# A minibinder against a viral dihydrofolate reductase

The starting design was a 66-residue minibinder that laid its third strand alongside a strand of the target, a dihydrofolate reductase from a viral metagenome. Every structure and binding effect here, however plausible, was computed rather than measured.

Target sequence: MTMEAIVAYDINKGISKNDSIPWNIPEDMKFFKNTTLKNVVIMGKNTFASLNYKPLKDRLNVVITRKPELYFNYAAENSNLIFTDNENIHLDIIRNSNEYANRFYFLNKHFKIFYIGGEQIYKTFIPFCDVVWVTKIKKNYECDLVFSKDMDNDINFISECLKTNDLYDIIKYTKV

Starting binder: MSDDNEKRYRVEYTRRYKEGKKLIRETEVEEFKSLSELFEKLPLVSDPDEESDGSTIVGIVLKKLK

Structure prediction before any mutation:
């Protein structure tokens, strides 16, 4: 089983403005969906809020928060949504991956784990990821939150440009 | 470092099922070693059109025990 992360950021490494995504890039949204579909996605509570408190369809959504009991009403409405204070929930998922795949009908048999934000989640878990997918947007969107990890100067990762155009690049970083 | 074989989680979950026309929700709180132990005890989360045993699980909130 692989652990992966996926992020899009602007030319100044900005990931959000006023708790939302300030760009509208349909090809990046499609790439995100196709890459994460039928897998586990792990996020912080602020990222879940940025999704308007709605889990991503056909993915197992796991939200890490220090007070998961406050989110019971959201959990009770969605069979693909788990709230936990266990920052190491990925270990339970990895150790019991067959049970998760059998339990959740929408998961791939050999599903992956994707960290999808926010910044604290990326900072904590990218060191343990095998792959990091980055969409580098070539414009400034005046973001107020940034992705602090310098993937290009991390000797533990090699990069491959998968797509490039005037608006963005999609880069795959793979742990060596 | 804690022992991985001990019960590690306090899990709040909701079973949702029908009795006649009435939708019933029952909230449970149990302790488990892993979430997979919970899954073995309870019916599968299946496609709604394929539900055969009349129940499904929603509302999983998982808190670590120390």

Binder Ile60 and Leu62 paired through their backbones with target Phe83 and Asp85. Nearby, binder Glu12, Thr27 and Val61 gathered around Phe72 on a target helix. The binder's own helix lay against another stretch of the target, from Asn96 to Phe104.

A script chose the substitutions. Each mutant was built on, and compared with, the best design so far, which we call the reference.

## The third strand and its flanking helix and loop

For the binder carrying p.Lys63Phe, association was predicted to be less favorable than for the reference. Binder Lys63 had rested against target Pro68 and Asp85 and formed a salt bridge with Glu69. With phenylalanine, no reliable binding arrangement emerged. An uncharged ring cannot form that bridge, which probably contributed. We kept the starting design.

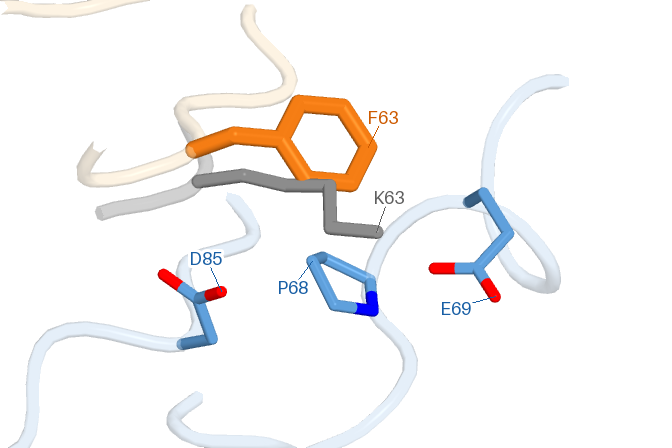
Binder p.Lys63Phe beside target Pro68, Glu69 and Asp85, with the old side chain gray, the new one orange and target residues blue. Throughout, dashed lines are the polar contacts of just the one model drawn; a bond that most other predictions lack is treated as absent in the text.

The next mutant combined p.Leu42His, p.Val45Ser and p.Leu62Asp, and its predicted affinity decreased. The backbones of binder loop residues Leu42 and Val45 had hydrogen-bonded to target Arg103, with Val45 also touching Phe104, while Leu62 lay against Thr84. The mutant could not be placed with confidence and was dropped. Making three greasy side chains polar may have cost packing, but we could not apportion the blame.

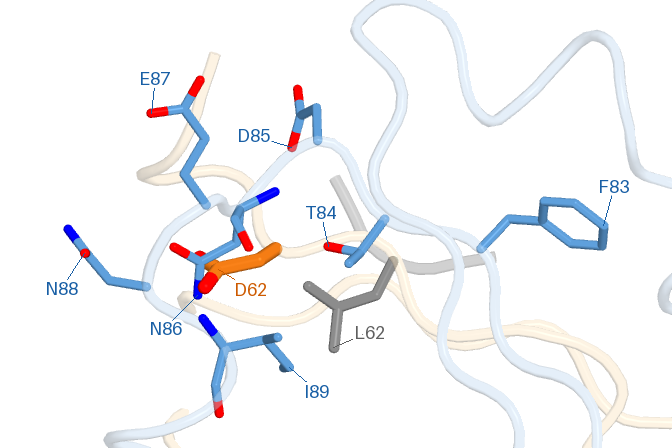
Binder p.Leu62Asp, laid onto the earlier design's pose, near target Phe83, Thr84, Asp85 and Ile89.

For p.Ser36Ala, the model expected binding to rise. Serine, on the binder's helix, had hydrogen-bonded to target Asn96. Alanine gave up that bond but packed against both Asn96 and Glu99. Binder Phe39 also reached Glu99 and Ile57 reached Arg103, although Asp47 lost target Tyr105. Alanine suits helices, and perhaps let this one sit more snugly. This mutant became the reference.

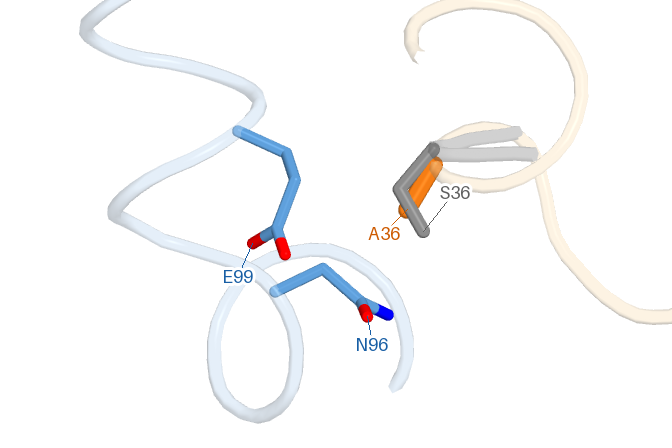
Binder p.Ser36Ala with target Asn96 and Glu99.

With p.Lys64Gly, the modelled association seemed to hold. At the end of the binder's third strand, glycine lost the lysine's packing against target Asp85 and Asn86 but preserved the backbone hydrogen bond to Asp85. The side chain apparently added little. The reference stayed as it was.

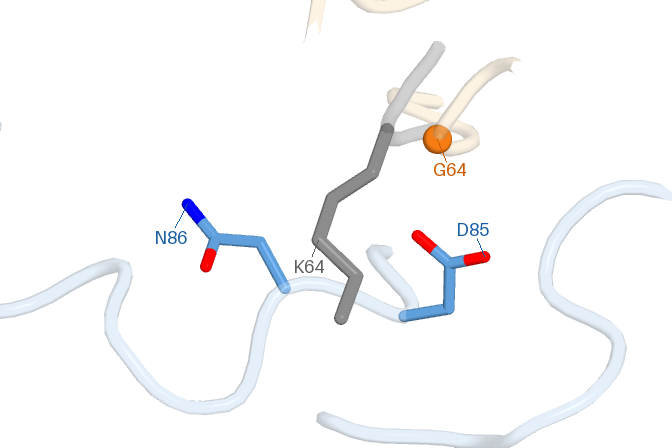
Binder p.Lys64Gly with target Asp85 and Asn86.

For the binder carrying p.Glu40Asp, p.Ile57Asn and p.Gly59Phe, predicted association was strongly disfavored. Binder Glu40 had sat near the like-charged target Glu99, Ile57 against Arg103, and Gly59 in a backbone hydrogen bond with Ala75. No trustworthy complex was found, and we discarded the mutant. A ring may not fit where glycine came so close to the target, though that substitution was never tested alone.

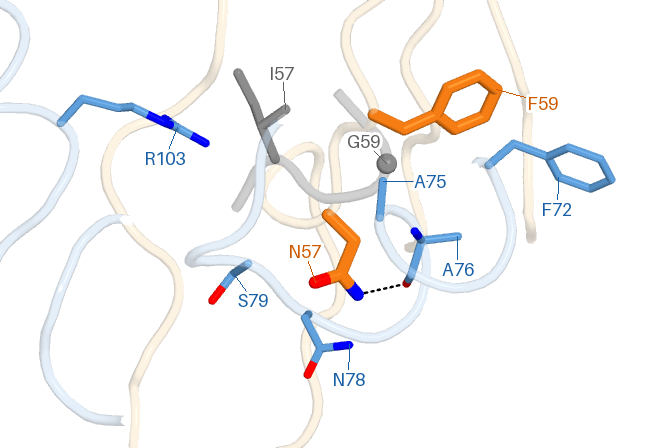
Binder p.Gly59Phe and p.Ile57Asn among target Phe72, Ala75, Ala76 and Arg103.

Then came p.Arg25Leu, p.Phe39Leu and p.Lys63Arg together; computed affinity fell far below the reference. Binder Arg25 had only grazed target Ala76, but Phe39 had nestled among Glu99, Tyr100, Arg103 and Phe104, and Lys63 had paired with Glu69. Although arginine preserved the charge at 63, the binding arrangement became uncertain. Two well-connected positions had changed at once, and either could have mattered. None of these substitutions was kept.

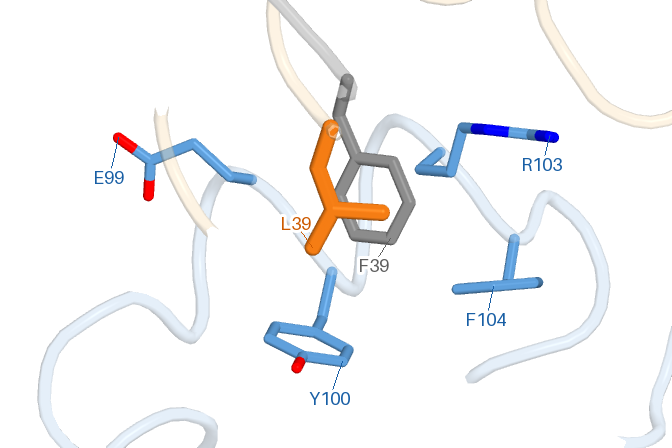
Binder p.Phe39Leu with target Glu99, Tyr100, Arg103 and Phe104.

## The sheet face and the neighboring loops

For p.Glu12Lys, binding was expected to rise. On the binder's first strand, both glutamate and lysine packed against target Phe72, so the contacts did not explain the gain. A positive charge might suit a helix bearing Glu69 and Glu77, but no new salt bridge appeared. We carried Lys12 forward.

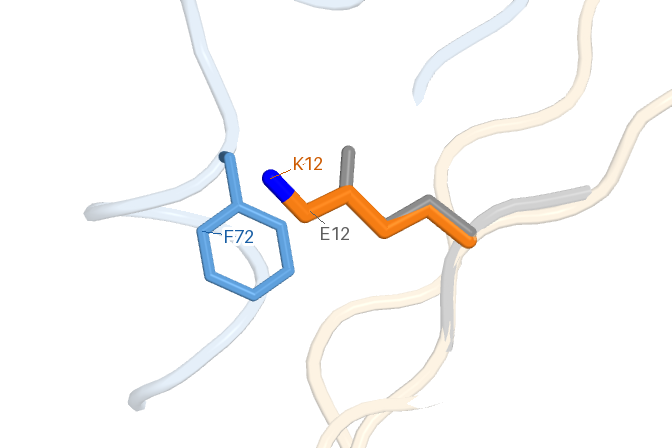
Binder p.Glu12Lys against target Phe72.

With p.Arg16Leu, p.Val61Ile and p.Leu62Phe, association seemed to deteriorate in the prediction. Binder position 16 had no lasting contact before or after. Ile61 added target Phe83 to its neighbors Pro68 and Phe72, and Phe62 added Ile89 while preserving the strand pairing. However, binder Thr27 lost Phe72. The extra bulk may have shifted the sheet, though no single cause was isolated. The mutant was set aside.

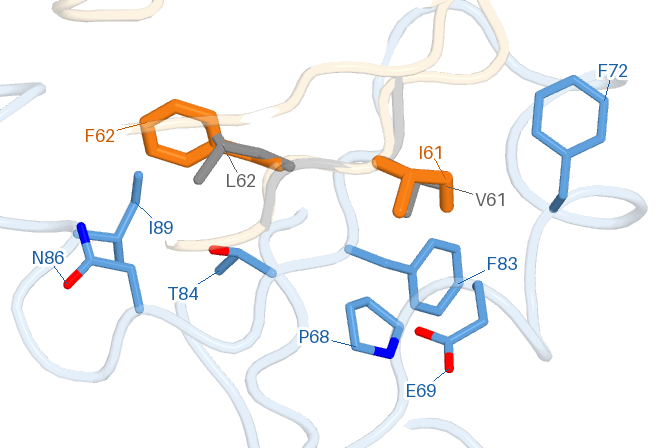
Binder p.Leu62Phe and p.Val61Ile with target Pro68, Phe72, Phe83, Thr84 and Ile89.

For the binder carrying p.Leu44Ile, predicted association was on par with the reference. Leucine in this binder loop had brushed target Asn102 and Arg103, and isoleucine brushed only Arg103. So light a contact probably could not discriminate between similar side chains. Leu44 remained.

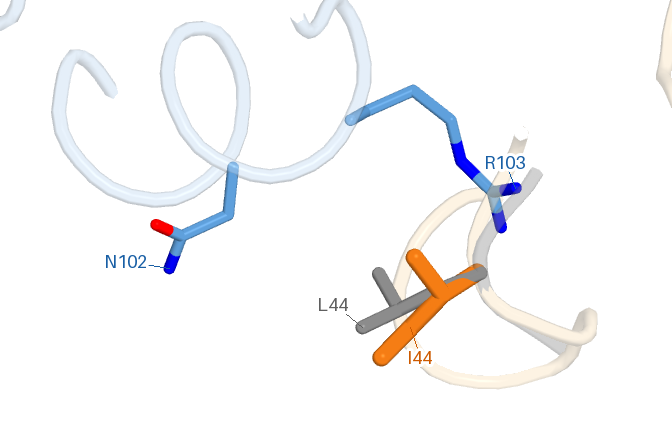
Binder p.Leu44Ile near target Asn102 and Arg103.

Another mutant paired p.Leu42Tyr with p.Leu62Met, and its predicted affinity increased. Binder Tyr42 made no persistent contact, where leucine had skimmed target Arg103. Met62 kept the backbone bonds to Phe83, Thr84 and Asp85, but packed on Ile89 instead of Thr84. A flexible hydrophobic chain may reach Ile89 without strain, although the tyrosine could also have helped indirectly. Both entered the reference.

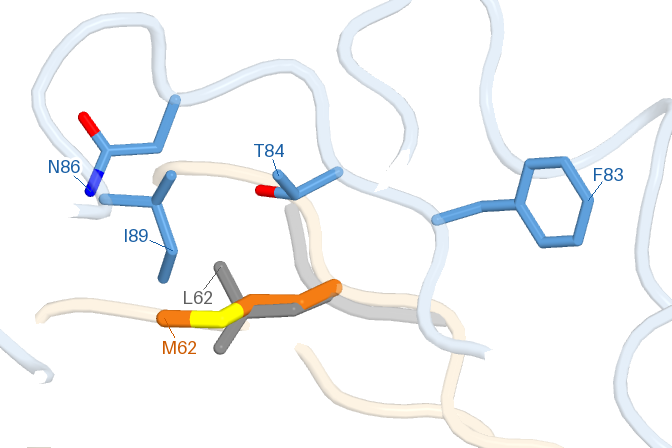
Binder p.Leu62Met with target Phe83, Thr84, Asn86 and Ile89.

For p.Thr14Ser, p.Arg25Lys and p.Lys33Asn together, the model expected binding to rise. Binder Ser14, like threonine, only grazed target Phe72 and Ala76, and Asn33 made a faint new contact with Asp92. Arg25 had by now been hydrogen-bonding to the backbone of Ala76; Lys25 let go, and binder Arg16 took over. These small rearrangements offered no clear explanation, and all three substitutions went forward together.

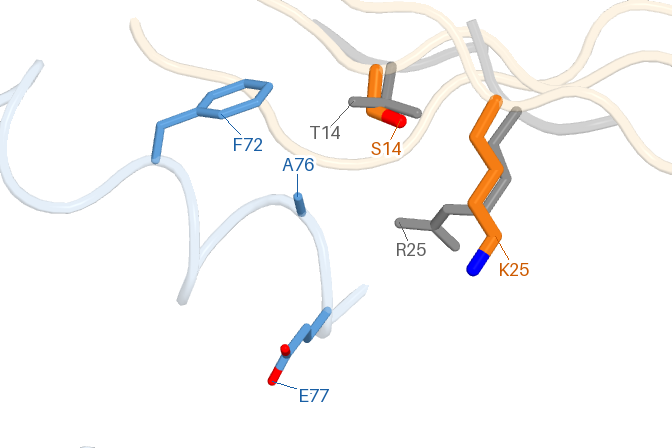
Binder p.Thr14Ser and p.Arg25Lys near target Phe72, Ala76 and Glu77.

## The helix and strand contacts

With p.Phe39Tyr, the computed association seemed to deteriorate. On the binder's helix, tyrosine still touched target Arg103 and Phe104 but lost Glu99 and Tyr100. Binder Ile57 also lost a backbone hydrogen bond to Arg103, while Val58 picked up Ser79. The added hydroxyl was presumably hard to accommodate in this niche. We retained Phe39.

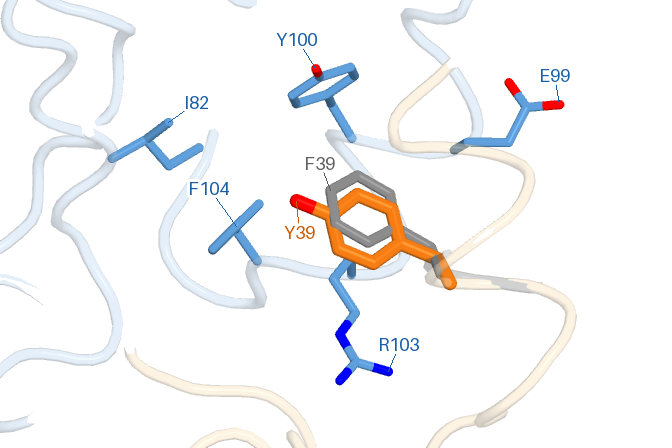
Binder p.Phe39Tyr with target Ile82, Glu99, Tyr100, Arg103 and Phe104.

For the binder carrying p.Arg8Phe, modelled association matched the reference. Arginine on the first strand had sat near the like-charged target Arg95, whereas phenylalanine lightly touched Asn86. Binder Tyr9 gained a hydrogen bond to Asp92, and Val58 and Val61 reached Ser79 and Phe83, respectively. Neither these additions nor the removal of the charge brought a net benefit, so Arg8 stayed.

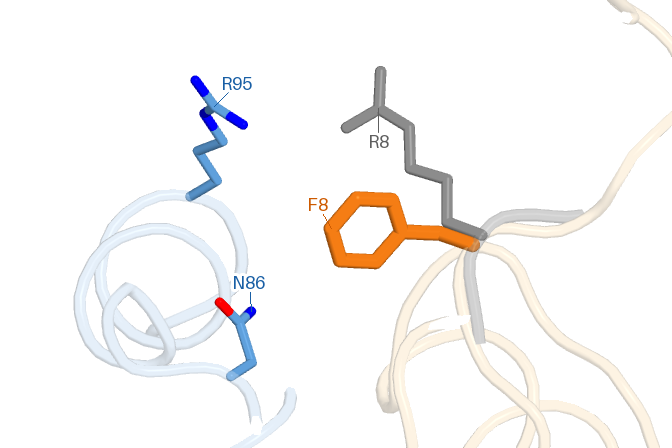
Binder p.Arg8Phe near target Asn86 and Arg95.

With p.Met62Arg on the binder, predicted affinity decreased sharply. Methionine had lain against target Ile89 in the midst of the strand pairing; arginine left no dependable model of the complex. Burying a charge beside that hydrophobic residue was probably costly, consistent with the earlier mutant containing Asp62. Methionine was kept.

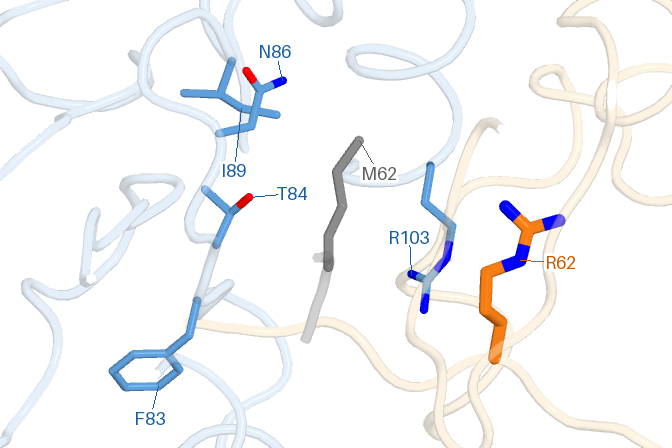
Binder p.Met62Arg, laid onto the earlier design's pose, near target Phe83, Thr84, Ile89 and Arg103.

For p.Val61Phe, the model expected binding to fall steeply. Binder Val61 had packed against target Pro68 and Phe72. The ring touched these plus Glu69, Tyr71, Ala75 and Phe83, while binder Leu35 gained Ile82 and Val58 gained Ser79. The wider contact may have reflected crowding, a reading that also fitted the mutant containing Ile61. We kept valine.

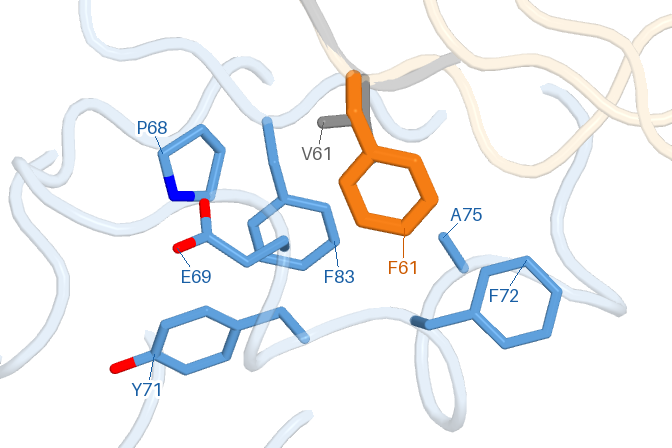
Binder p.Val61Phe among target Pro68, Glu69, Tyr71, Phe72, Ala75 and Phe83.

With p.Phe39Leu alone, the predicted association seemed to deteriorate. Binder Leu39 retained target Tyr100, Arg103 and Phe104 but fell short of Glu99, and Val58 again touched Ser79. Leucine probably filled the niche less fully than phenylalanine, which may explain part of the earlier result with this substitution. The reference was unchanged.

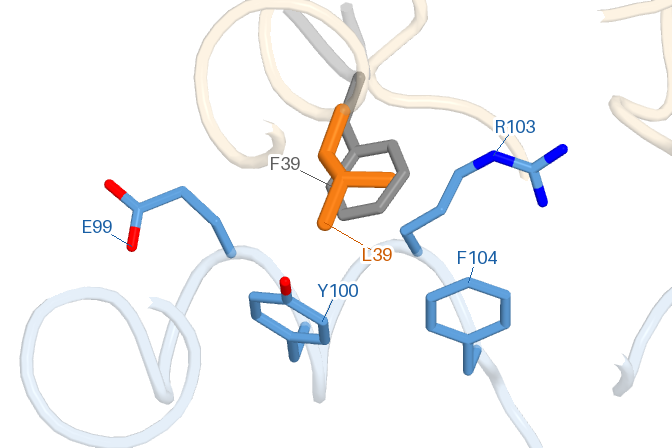
Binder p.Phe39Leu with target Glu99, Tyr100, Arg103 and Phe104.

## What the target favored

The best design overall carried p.Glu12Lys, p.Thr14Ser, p.Arg25Lys, p.Lys33Asn, p.Ser36Ala, p.Leu42Tyr and p.Leu62Met. Its interface was modelled with confidence, and its predicted binding was far better than at the start.

Final binder: MSDDNEKRYRVKYSRRYKEGKKLIKETEVEEFNSLAELFEKYPLVSDPDEESDGSTIVGIVMKKLK

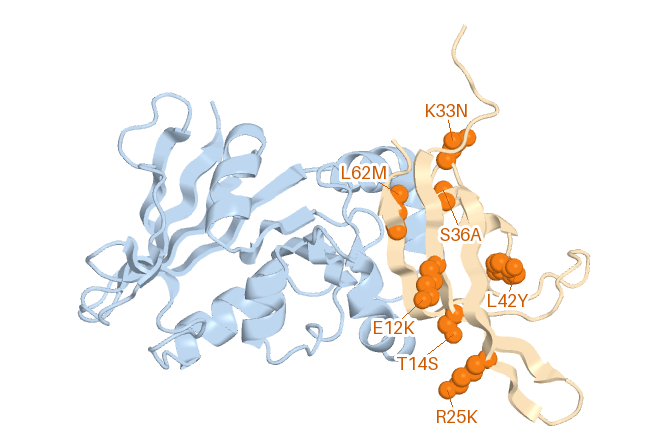
The final complex, with the target pale blue, the binder pale orange and side chains that differ from the start as orange spheres.

The predictions favored a binder strand paired backbone to backbone with target Phe83 to Asp85. Along it, they favored compact valine at 61 against Pro68 and Phe72, a flexible hydrophobic residue at 62 toward Ile89, and lysine at 63 opposite Glu69. Glycine at 59 appeared worth preserving, on weaker evidence.

On the binder's helix, they favored alanine at 36 beside target Asn96 and Glu99, and phenylalanine at 39 among Glu99, Tyr100, Arg103 and Phe104. On the sheet, lysine beat glutamate at 12, over Phe72. Binder positions 8, 44 and 64 tolerated the substitutions tried.

The predictions argued against a ring at binder position 61 or 63, a charge at 62, and either leucine or tyrosine at 39. They also gave no reason to pursue extra contacts for their own sake: side chains that fitted their space seemed to matter more.